# Nanobody edits against an Hsp90 ATPase activator homologue

The target was the Activator of Hsp90 ATPase homologue 1/2-like C-terminal domain-containing protein from Eubacteriales.

Target sequence: MKTCVVTATYGCAPNKVWLYMTNPTLNSWNPTVASAEVDLEGMHIVEKNKDGTTTDIHFDKLDKPRRISCTFTRGKIRGAFTAILLGSADSTSLECTLDVEGLGLFAKPQKKLEEYLETLRKVLGD

Starting nanobody, numbered sequentially along its chain: QVQLQESGGGLVQAGGSLRLSCAASGSNIGDAPVGWYRQAPGKQREFVAISYDDVIEYAGSVKGRFTISRDNAKNTVYLQMNSLEPEDTAVYYCNVFINFRQYWGQGTQVTVSA

A model of the two together, with the target as the first chain:
């Protein structure tokens, strides 16, 4: 089990950050994802990645727009992700916690999470 | 169960304007994310505009020309399209994202002639 905590700030309201993190129709911002689909019950997202893998995401607690909590699997990798969003109309403080198992010896989960948050910054319009 | 019906499409000359409507039934769309997407022949469906609470976002290719709005009393979403160009030709779909479920309309054709 590896635990990563990464924070970021964005120059936009938490509602916008939350929308981009949770709405699969906006998946073009994430360069690793080719497509995403939501099952009929709406709490499960399947991302089809460009490398041919899939990520299964199950949301377990959503407190719009302040909190995202989910579990995921991708091959042998399993984990939990929590995001806390605080802010105002023109700023968001985001704290992400990632707990992950099944990584290889050379995996860099904190760097991957930092890259994800930086990609998100670029899409949100800096 | 939510059902969406688009209307307002048609043929228009370049530089013209159209206003699309999307009437929802079966549930109140409230403050849920609502959006417009389009699909030209031979292309993948692409994002056009989305509205969620006080957040409004547009695709770069339509920003400044298109305006999304909603009238929650009528449970209806609109897309005002100005300064239309031939590359805006597509079937336009509205979408509502409620409780992590996607609801799509059947689409309305917009054709912009030179």
């Amino acid at each position: 089990m590896k635990t990563c905590v990464v924070t970021a700030t964005y120059g936009c309201a938490p509602n916008k950050v939350w929308l981009y993190m949770t709405n699969p129709t906006l998946n073009s911002w994430n360069p690793t994802v080719a497509s995403a689909e939501v099952d009929l019950e709406g709490m499960h997202i399947v991302e089809k990645n460009k490398d041919g893998t899939t990520t299964d995401i199950h949301f377990d607690k959503l407190d719009k727009p302040r909190r995202i909590s989910c579990t995921f699997t991708r091959g042998k990798i399993r984990g939990a992700f929590t995001a806390i969003l605080l802010g105002s109309a023109d700023s968001t403080s985001l704290e992400c916690t990632l707990d992950v198992e099944g990584l290889g010896l050379f995996a860099k989960p904190q760097k991957k999470l930092e890259e994800y948050l930086e990609t998100l910054r670029k899409v949100l319009g800096d | 169960q939510v059902q969406l019906q688009e209307s307002g499409g048609g043929l228009v000359q370049a530089g013209g304007s159209l206003r699309l409507s999307c009437a929802a039934s079966g549930s109140n769309i409230g403050d849920a994310p609502v959006g417009w997407y389009r699909q030209a022949p031979g292309k993948q469906r692409e994002f056009v505009a989305i509205s969620y609470d006080d957040v409004i976002e547009y695709a770069g290719s339509v920003k400044g020309r298109f305006t999304i709005s909603r009238d929650n009393a009528k449970n209806t979403v609109y897309l005002q399209m100005n300064s239309l160009e031939p590359e805006d030709t597509a079937v336009y779909y509205c979408n509502v994202f409620i409780n992590f479920r996607q609801y799509w309309g059947q689409g309305t054709q917009v054709t912009v002639s030179a």

All structures and binding outcomes here were computed, not measured.

## Tyr52 to His, Val55 to Ile

This CDR2 variant underperformed the starting design in silico. Binder Tyr52 had rested against target Asn15, Leu19 and Lys64, and binder Val55 against target Lys16. The smaller, more polar histidine may have covered that surface poorly, but the model could not place the variant reliably.

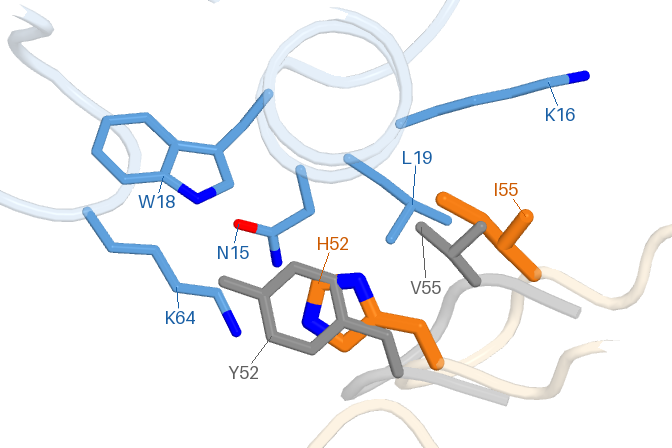
Tyr52 to His and Val55 to Ile near target Asn15, Lys16, Leu19 and Lys64, with old side chains gray, new ones orange and target residues blue. In every panel, a dashed line is a polar contact in that particular model; the text counts only contacts that most of the models share.

## Asn95 to Tyr, Arg101 to Leu

With these CDR3 edits, the nanobody was predicted to bind worse. Binder Asn95 had only grazed target Thr25, whereas binder Arg101 had hydrogen-bonded to the backbone of target Leu40. Leucine's side chain cannot make that bond, a plausible cost, though no dependable pose emerged.

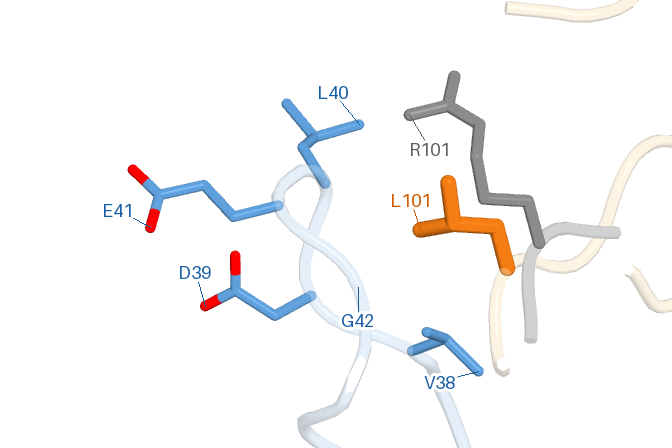
Arg101 to Leu beside target Val38 through Gly42.

## Asp54 to Glu, Phe100 to Ile

The modelled interaction was essentially unchanged, and the starting design remained the working design. In CDR3, Ile100 kept the ring's hydrophobic contacts with target Met43, Phe59 and Leu62 but gave up Trp18 and Thr22. In CDR2, Glu54 only brushed the target.

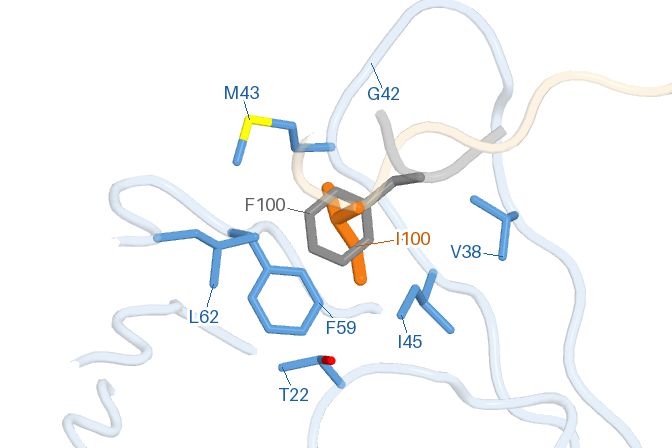
Phe100 to Ile among target Thr22, Met43, Ile45, Phe59 and Leu62.

## Phe100 to Ile, Gln102 to Leu

This variant far outperformed the start in silico and became the working design. Binder Gln102 had skimmed the surface, while Leu102 packed against target Thr25 and Val38. Binder Ile100 reached target Ile45, and binder residues 99 and 100 formed backbone hydrogen bonds with target Met43.

Since Ile100 had brought no gain alongside Glu54, the likely explanation was leucine's nonpolar packing, alone or in cooperation with Ile100.

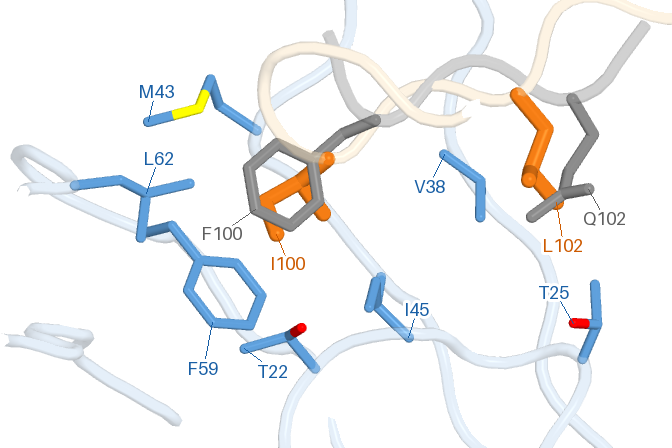
Phe100 to Ile and Gln102 to Leu with target Thr25, Val38, Met43, Ile45 and Phe59.

## Asp53 to Asn, Arg101 to Ile

The model rated this variant less likely to bind than the working design. Binder Asn53 lost the hydrogen bond to target Asn15, although its neighbours took up bonds there. Binder Ile101 still touched target Gly42 but could not bond to the Leu40 backbone, and binder Asn99 lost hold of target Met43, suggesting a less well anchored CDR3.

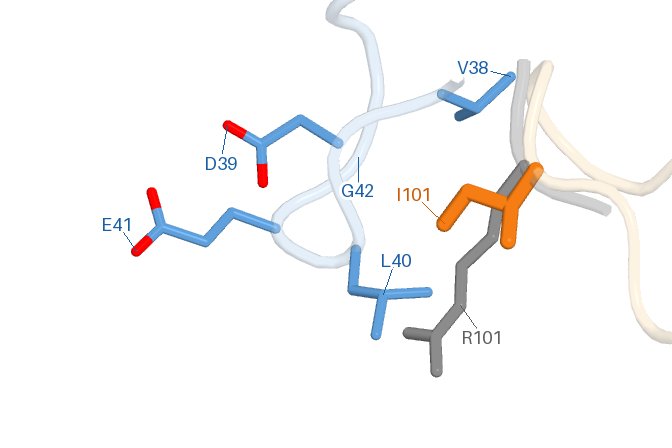
Arg101 to Ile near target Leu40, Glu41 and Gly42.

## Ile50 to Phe, Ile100 to Thr

Predicted binding fell sharply, and no reliable pose was found. Binder Ile50, in CDR2, had packed against target Leu19, where a ring may have been too bulky. Thr100 would have brought a hydroxyl and less nonpolar surface to the hydrophobic patch around target Phe59.

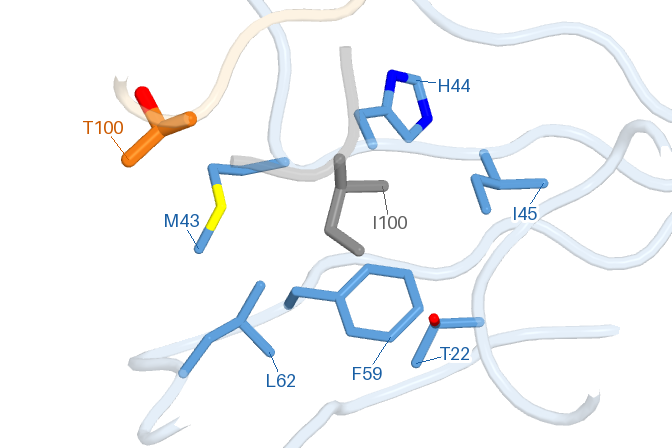
Ile100 to Thr, overlaid on the earlier pose, near target Met43, Ile45, Phe59 and Leu62.

## Tyr52 to Leu, Asp53 to Asn, Phe97 to Leu

Together these edits underperformed badly in silico. Binder Tyr52 had covered target Asn15, Trp18, Leu19 and Lys64, and binder Phe97, in CDR3, had covered target Trp18 and Thr22 through Pro24. Leucine perhaps lacked the breadth of those rings, but the variant's placement was too uncertain to tell.

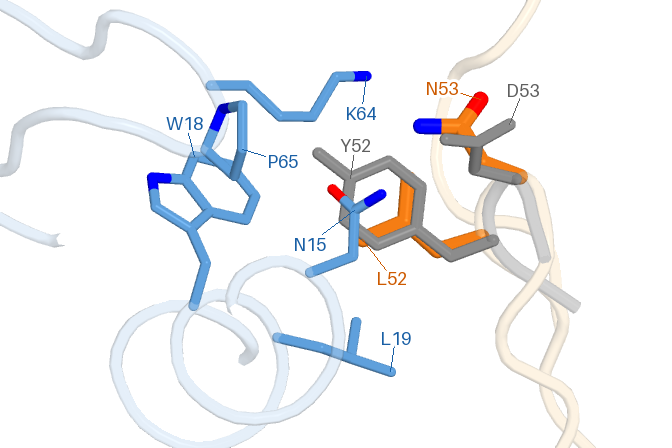
Tyr52 to Leu and Asp53 to Asn near target Asn15, Trp18, Leu19 and Lys64.

## Tyr52 to Phe, Asp53 to Tyr, Asn99 to Glu

The modelled interaction got stronger, and all three edits entered the working design. Binder Phe52 kept tyrosine's packing, suggesting the hydroxyl was dispensable. Binder Tyr53 lay against target Asn15, whose hydrogen bond passed to binder Asp54, and binder Glu99 retained the backbone bond to target Met43.

Elsewhere, binder Asp31 swapped its salt bridge with target Lys64 for a backbone hydrogen bond, and binder Ile100 lost its bond to target Met43. No single edit could be credited.

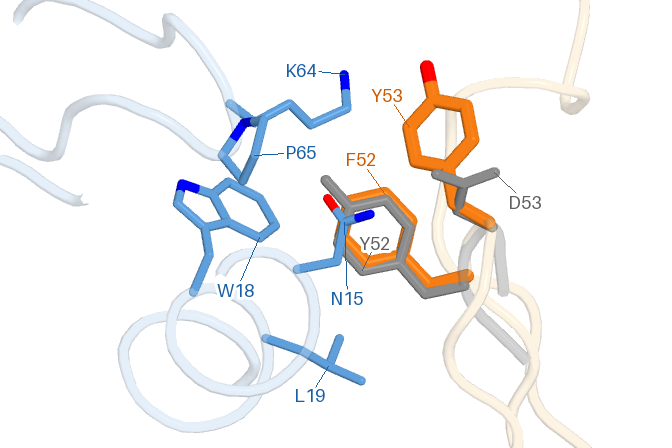
Tyr52 to Phe and Asp53 to Tyr beside target Asn15, Trp18, Leu19 and Lys64.

## Phe97 to His, Ile100 to His

The double histidine variant was predicted to bind much worse. Binder His97 only grazed target Thr22 and Asn23, while binder His100 lost target Ile45 and Phe59. Binder Glu99 also let go of target Met43. Polar rings appeared to be poor substitutes for hydrophobic side chains here.

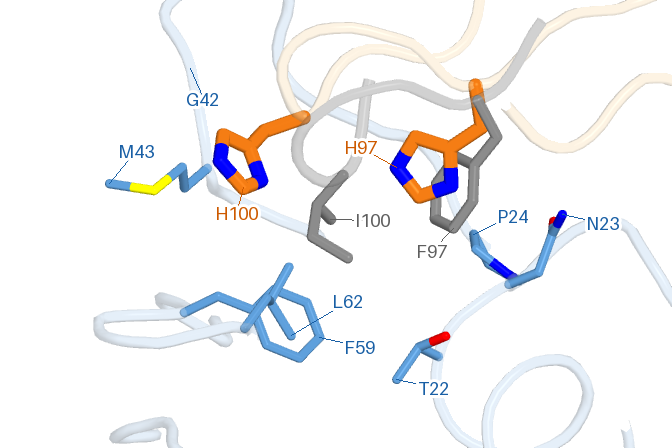
Phe97 to His and Ile100 to His near target Thr22, Asn23, Met43, Phe59 and Leu62.

## Asp31 to Asn, Ile50 to Val, Ile100 to Val

These conservative edits left the nanobody far less likely to bind, by the model. Binder Asn31, in CDR1, lost target Lys64, while binder Val50 still met target Leu19. Binder Val100 kept only target Met43, losing Ile45, Phe59 and Leu62. Though just one carbon smaller than isoleucine, valine seemed too short for this patch.

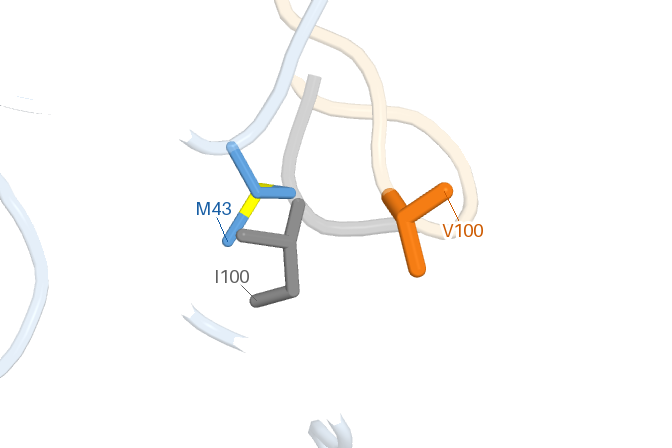
Ile100 to Val beside target Met43, with the old binder overlaid on the new pose.

## Asp54 to Val, Arg101 to Gly

The modelled interaction became much weaker, with no trustworthy pose. The edits removed the side chains that had hydrogen-bonded to target Asn15 and the target Leu40 backbone. Glycine may also have made CDR3 more flexible.

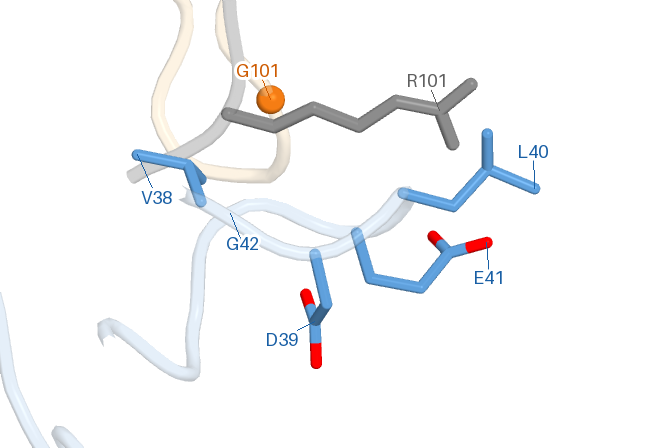
Arg101 to Gly alongside target Val38 through Gly42.

## Phe52 to Asp, Tyr53 to Gln

This pair underperformed the working design in silico. Binder Asp52 gained hydrogen bonds to target Asn15 and a salt bridge with Lys64 but lost Trp18, and binder Gln53 hardly reached target Asn15. The new polar contacts, which carry a cost in displaced water, apparently did not repay the lost aromatic packing.

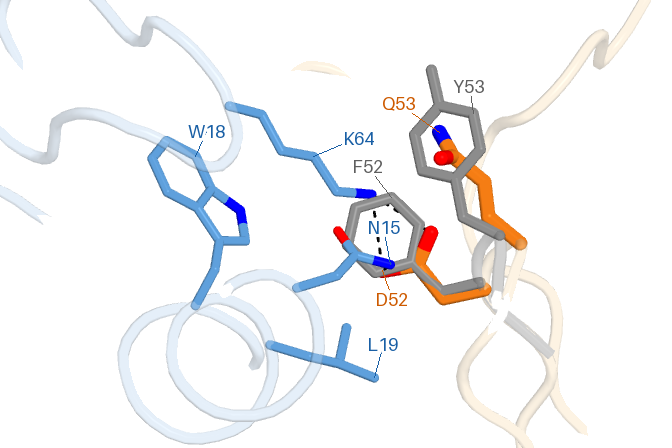
Phe52 to Asp and Tyr53 to Gln near target Asn15, Trp18, Leu19 and Lys64.

## Ala32 to Tyr, Asp54 to Glu

The variant was predicted to bind better and became the working design. In CDR1, Ala32 had made no lasting contact, whereas Tyr32 packed against target Lys64, whose long side chain suits an aromatic face. Binder Glu54 kept the hydrogen bond to target Asn15 and added packing, and binder Ile100 regained its backbone bond to target Met43. Either edit, or both, could have helped.

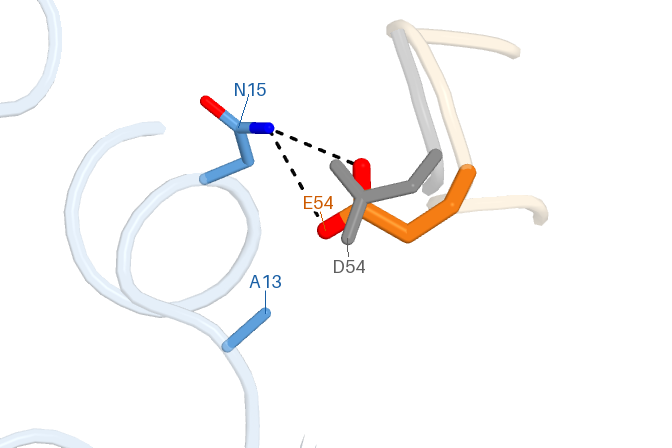
Asp54 to Glu beside target Ala13 and Asn15.

## Phe52 to Ile, Ile100 to Asn

By the model, binding became much less likely, and the pose was unresolved. The edits removed the ring over target Trp18 and Leu19 and put a polar amide where binder Ile100 had met target Ile45, Phe59 and Leu62. Both plausibly sacrificed hydrophobic contact.

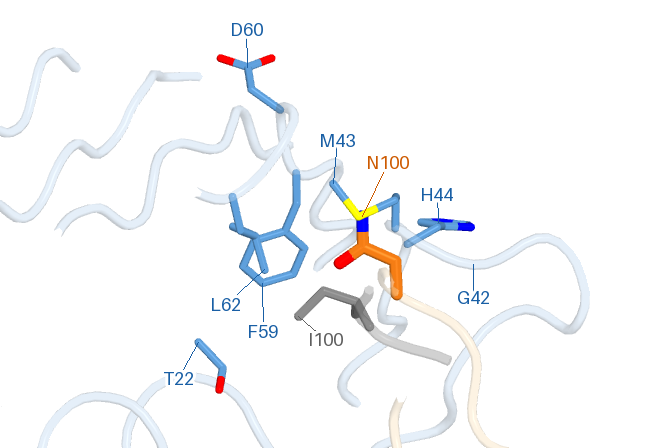
Ile100 to Asn, overlaid on the earlier pose, near target Met43, Phe59 and Leu62.

## Glu54 to Met, Ile100 to Phe

The result fell far below the working design in silico. Binder Met54 lost target Asn15 altogether. Binder Phe100 reached target Trp18 but gave up Ile45, Leu62 and the backbone bond to Met43. Phenylalanine had performed about like isoleucine earlier, so the loss may have come from Met54 or from a poorer fit of the ring in this edited loop.

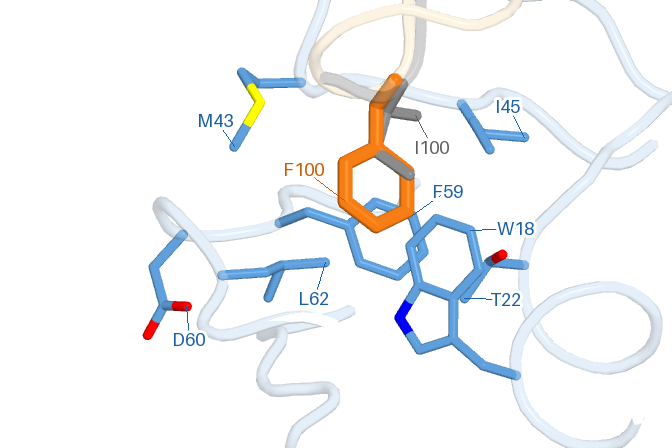
Ile100 to Phe among target Trp18, Thr22, Met43, Ile45 and Phe59.

## Phe52 to Gln, Val55 to Tyr, Glu99 to Tyr

The model predicted far weaker binding and could not settle on a pose. Gln52 again removed the binder's ring, and Tyr55 may have crowded target Asn15 and Lys16. Binder Glu99 had bonded to target Met43 through its backbone, so the old contacts said little about that edit.

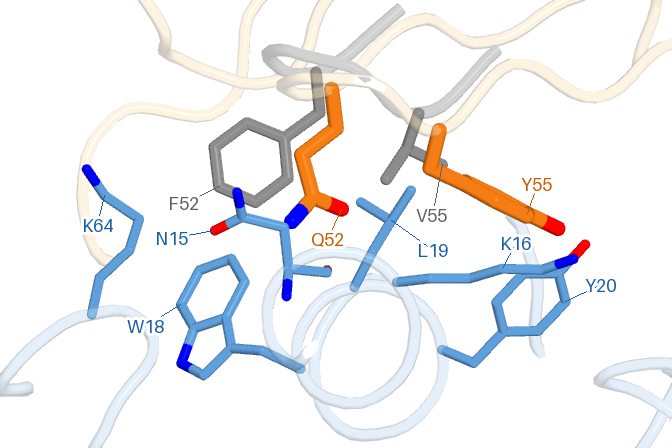
Phe52 to Gln and Val55 to Tyr, overlaid on the earlier pose, near target Asn15, Lys16 and Leu19.

## Phe97 to Met, Leu102 to His

These edits weakened the modelled interaction. Binder Met97 kept target Thr22 and Asn23 but missed Trp18 and Pro24, while binder His102 still packed against target Thr25 and Val38. Binder residues 99 and 100 lost their backbone bonds to target Met43, suggesting that the flanking side chains helped position the loop.

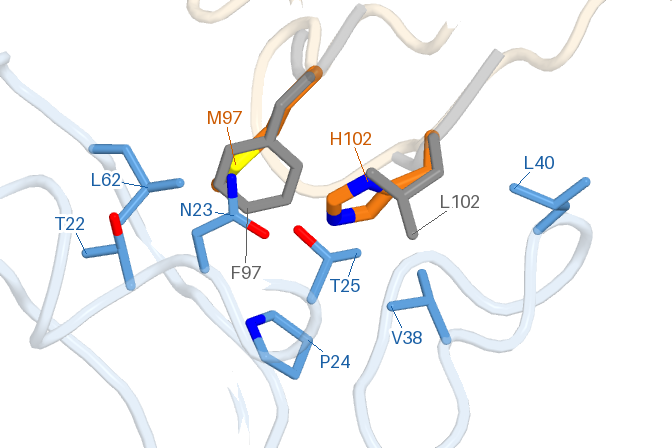
Phe97 to Met and Leu102 to His near target Thr22 through Thr25 and Val38.

## Phe52 to Asn, Leu102 to Thr

This variant underperformed by a wide margin in silico. Smaller polar residues replaced the binder's ring over target Leu19 and its leucine against target Thr25 and Val38. Lost packing was the probable cause, though no credible pose was available to confirm it.

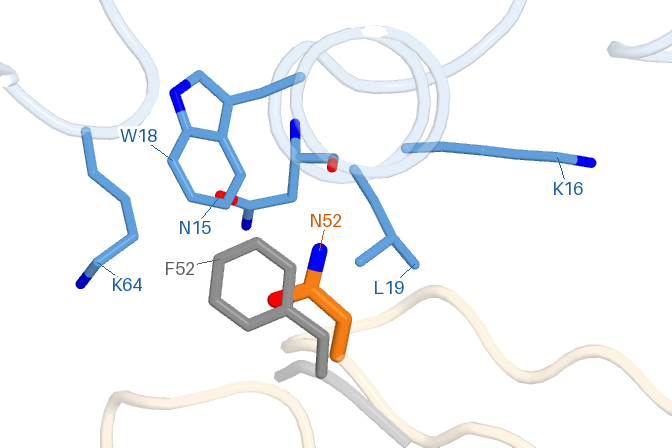
Phe52 to Asn, overlaid on the earlier pose, near target Asn15, Trp18, Leu19 and Lys64.

## Ile50 to Ser, Leu102 to Asn

With this pair, the nanobody was predicted to bind far worse and could not be placed with confidence. Binder Ser50 and Asn102 would have offered polar groups to nonpolar target Leu19 and Val38, a likely mismatch at both sites.

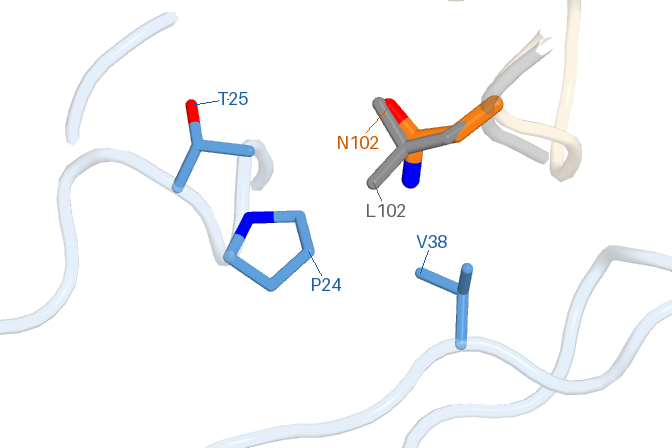
Leu102 to Asn, overlaid on the earlier pose, near target Pro24, Thr25 and Val38.

## What the predictions favor for this target

The best design carried Ala32 to Tyr, Tyr52 to Phe, Asp53 to Tyr, Asp54 to Glu, Asn99 to Glu, Phe100 to Ile and Gln102 to Leu. It far outperformed the start in silico, with a confidently modelled interface.

Final sequence: QVQLQESGGGLVQAGGSLRLSCAASGSNIGDYPVGWYRQAPGKQREFVAISFYEVIEYAGSVKGRFTISRDNAKNTVYLQMNSLEPEDTAVYYCNVFIEIRLYWGQGTQVTVSA

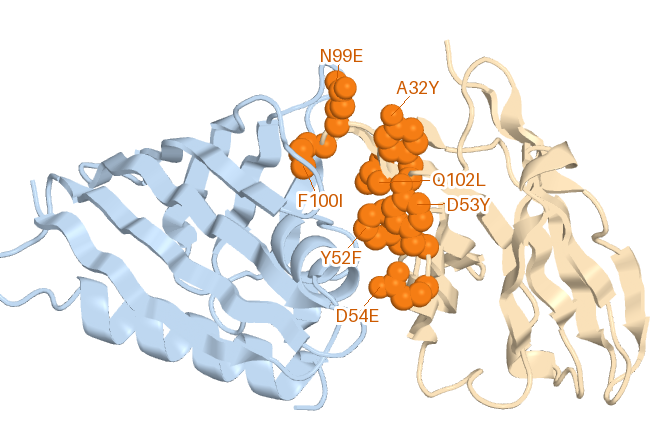
The final complex, with the target pale blue, the binder pale orange and side chains differing from the start as orange spheres.

In CDR3, the predictions favored Ile100 against target Met43, Ile45, Phe59 and Leu62, paired with Leu102 against target Thr25 and Val38. Binder Phe97 supplied a broad hydrophobic ring over target Trp18 and Pro24. Hydrogen bonds from binder Arg101 to the target Leu40 backbone, and between the loop's backbone and target Met43, completed this side.

Around the target helix, they favored Phe or Tyr at binder position 52, Ile50 against target Leu19, and an acidic residue at binder position 54 to bond with target Asn15. Binder Tyr53 and Tyr32 added packing on target Asn15 and Lys64. Several binder contacts were never edited, so their importance remained untested: Glu57 with target Lys16 and Tyr20, Pro33 with target Leu19, and framework Tyr37 and Phe47 with target Thr25 and Leu26.

The predictions argued against small or polar residues at binder positions 50, 100 and 102, against replacing the rings at 52 and 97, and against removing Arg101. Because every variant combined edits, these preferences were inferred from recurring patterns rather than isolated effects.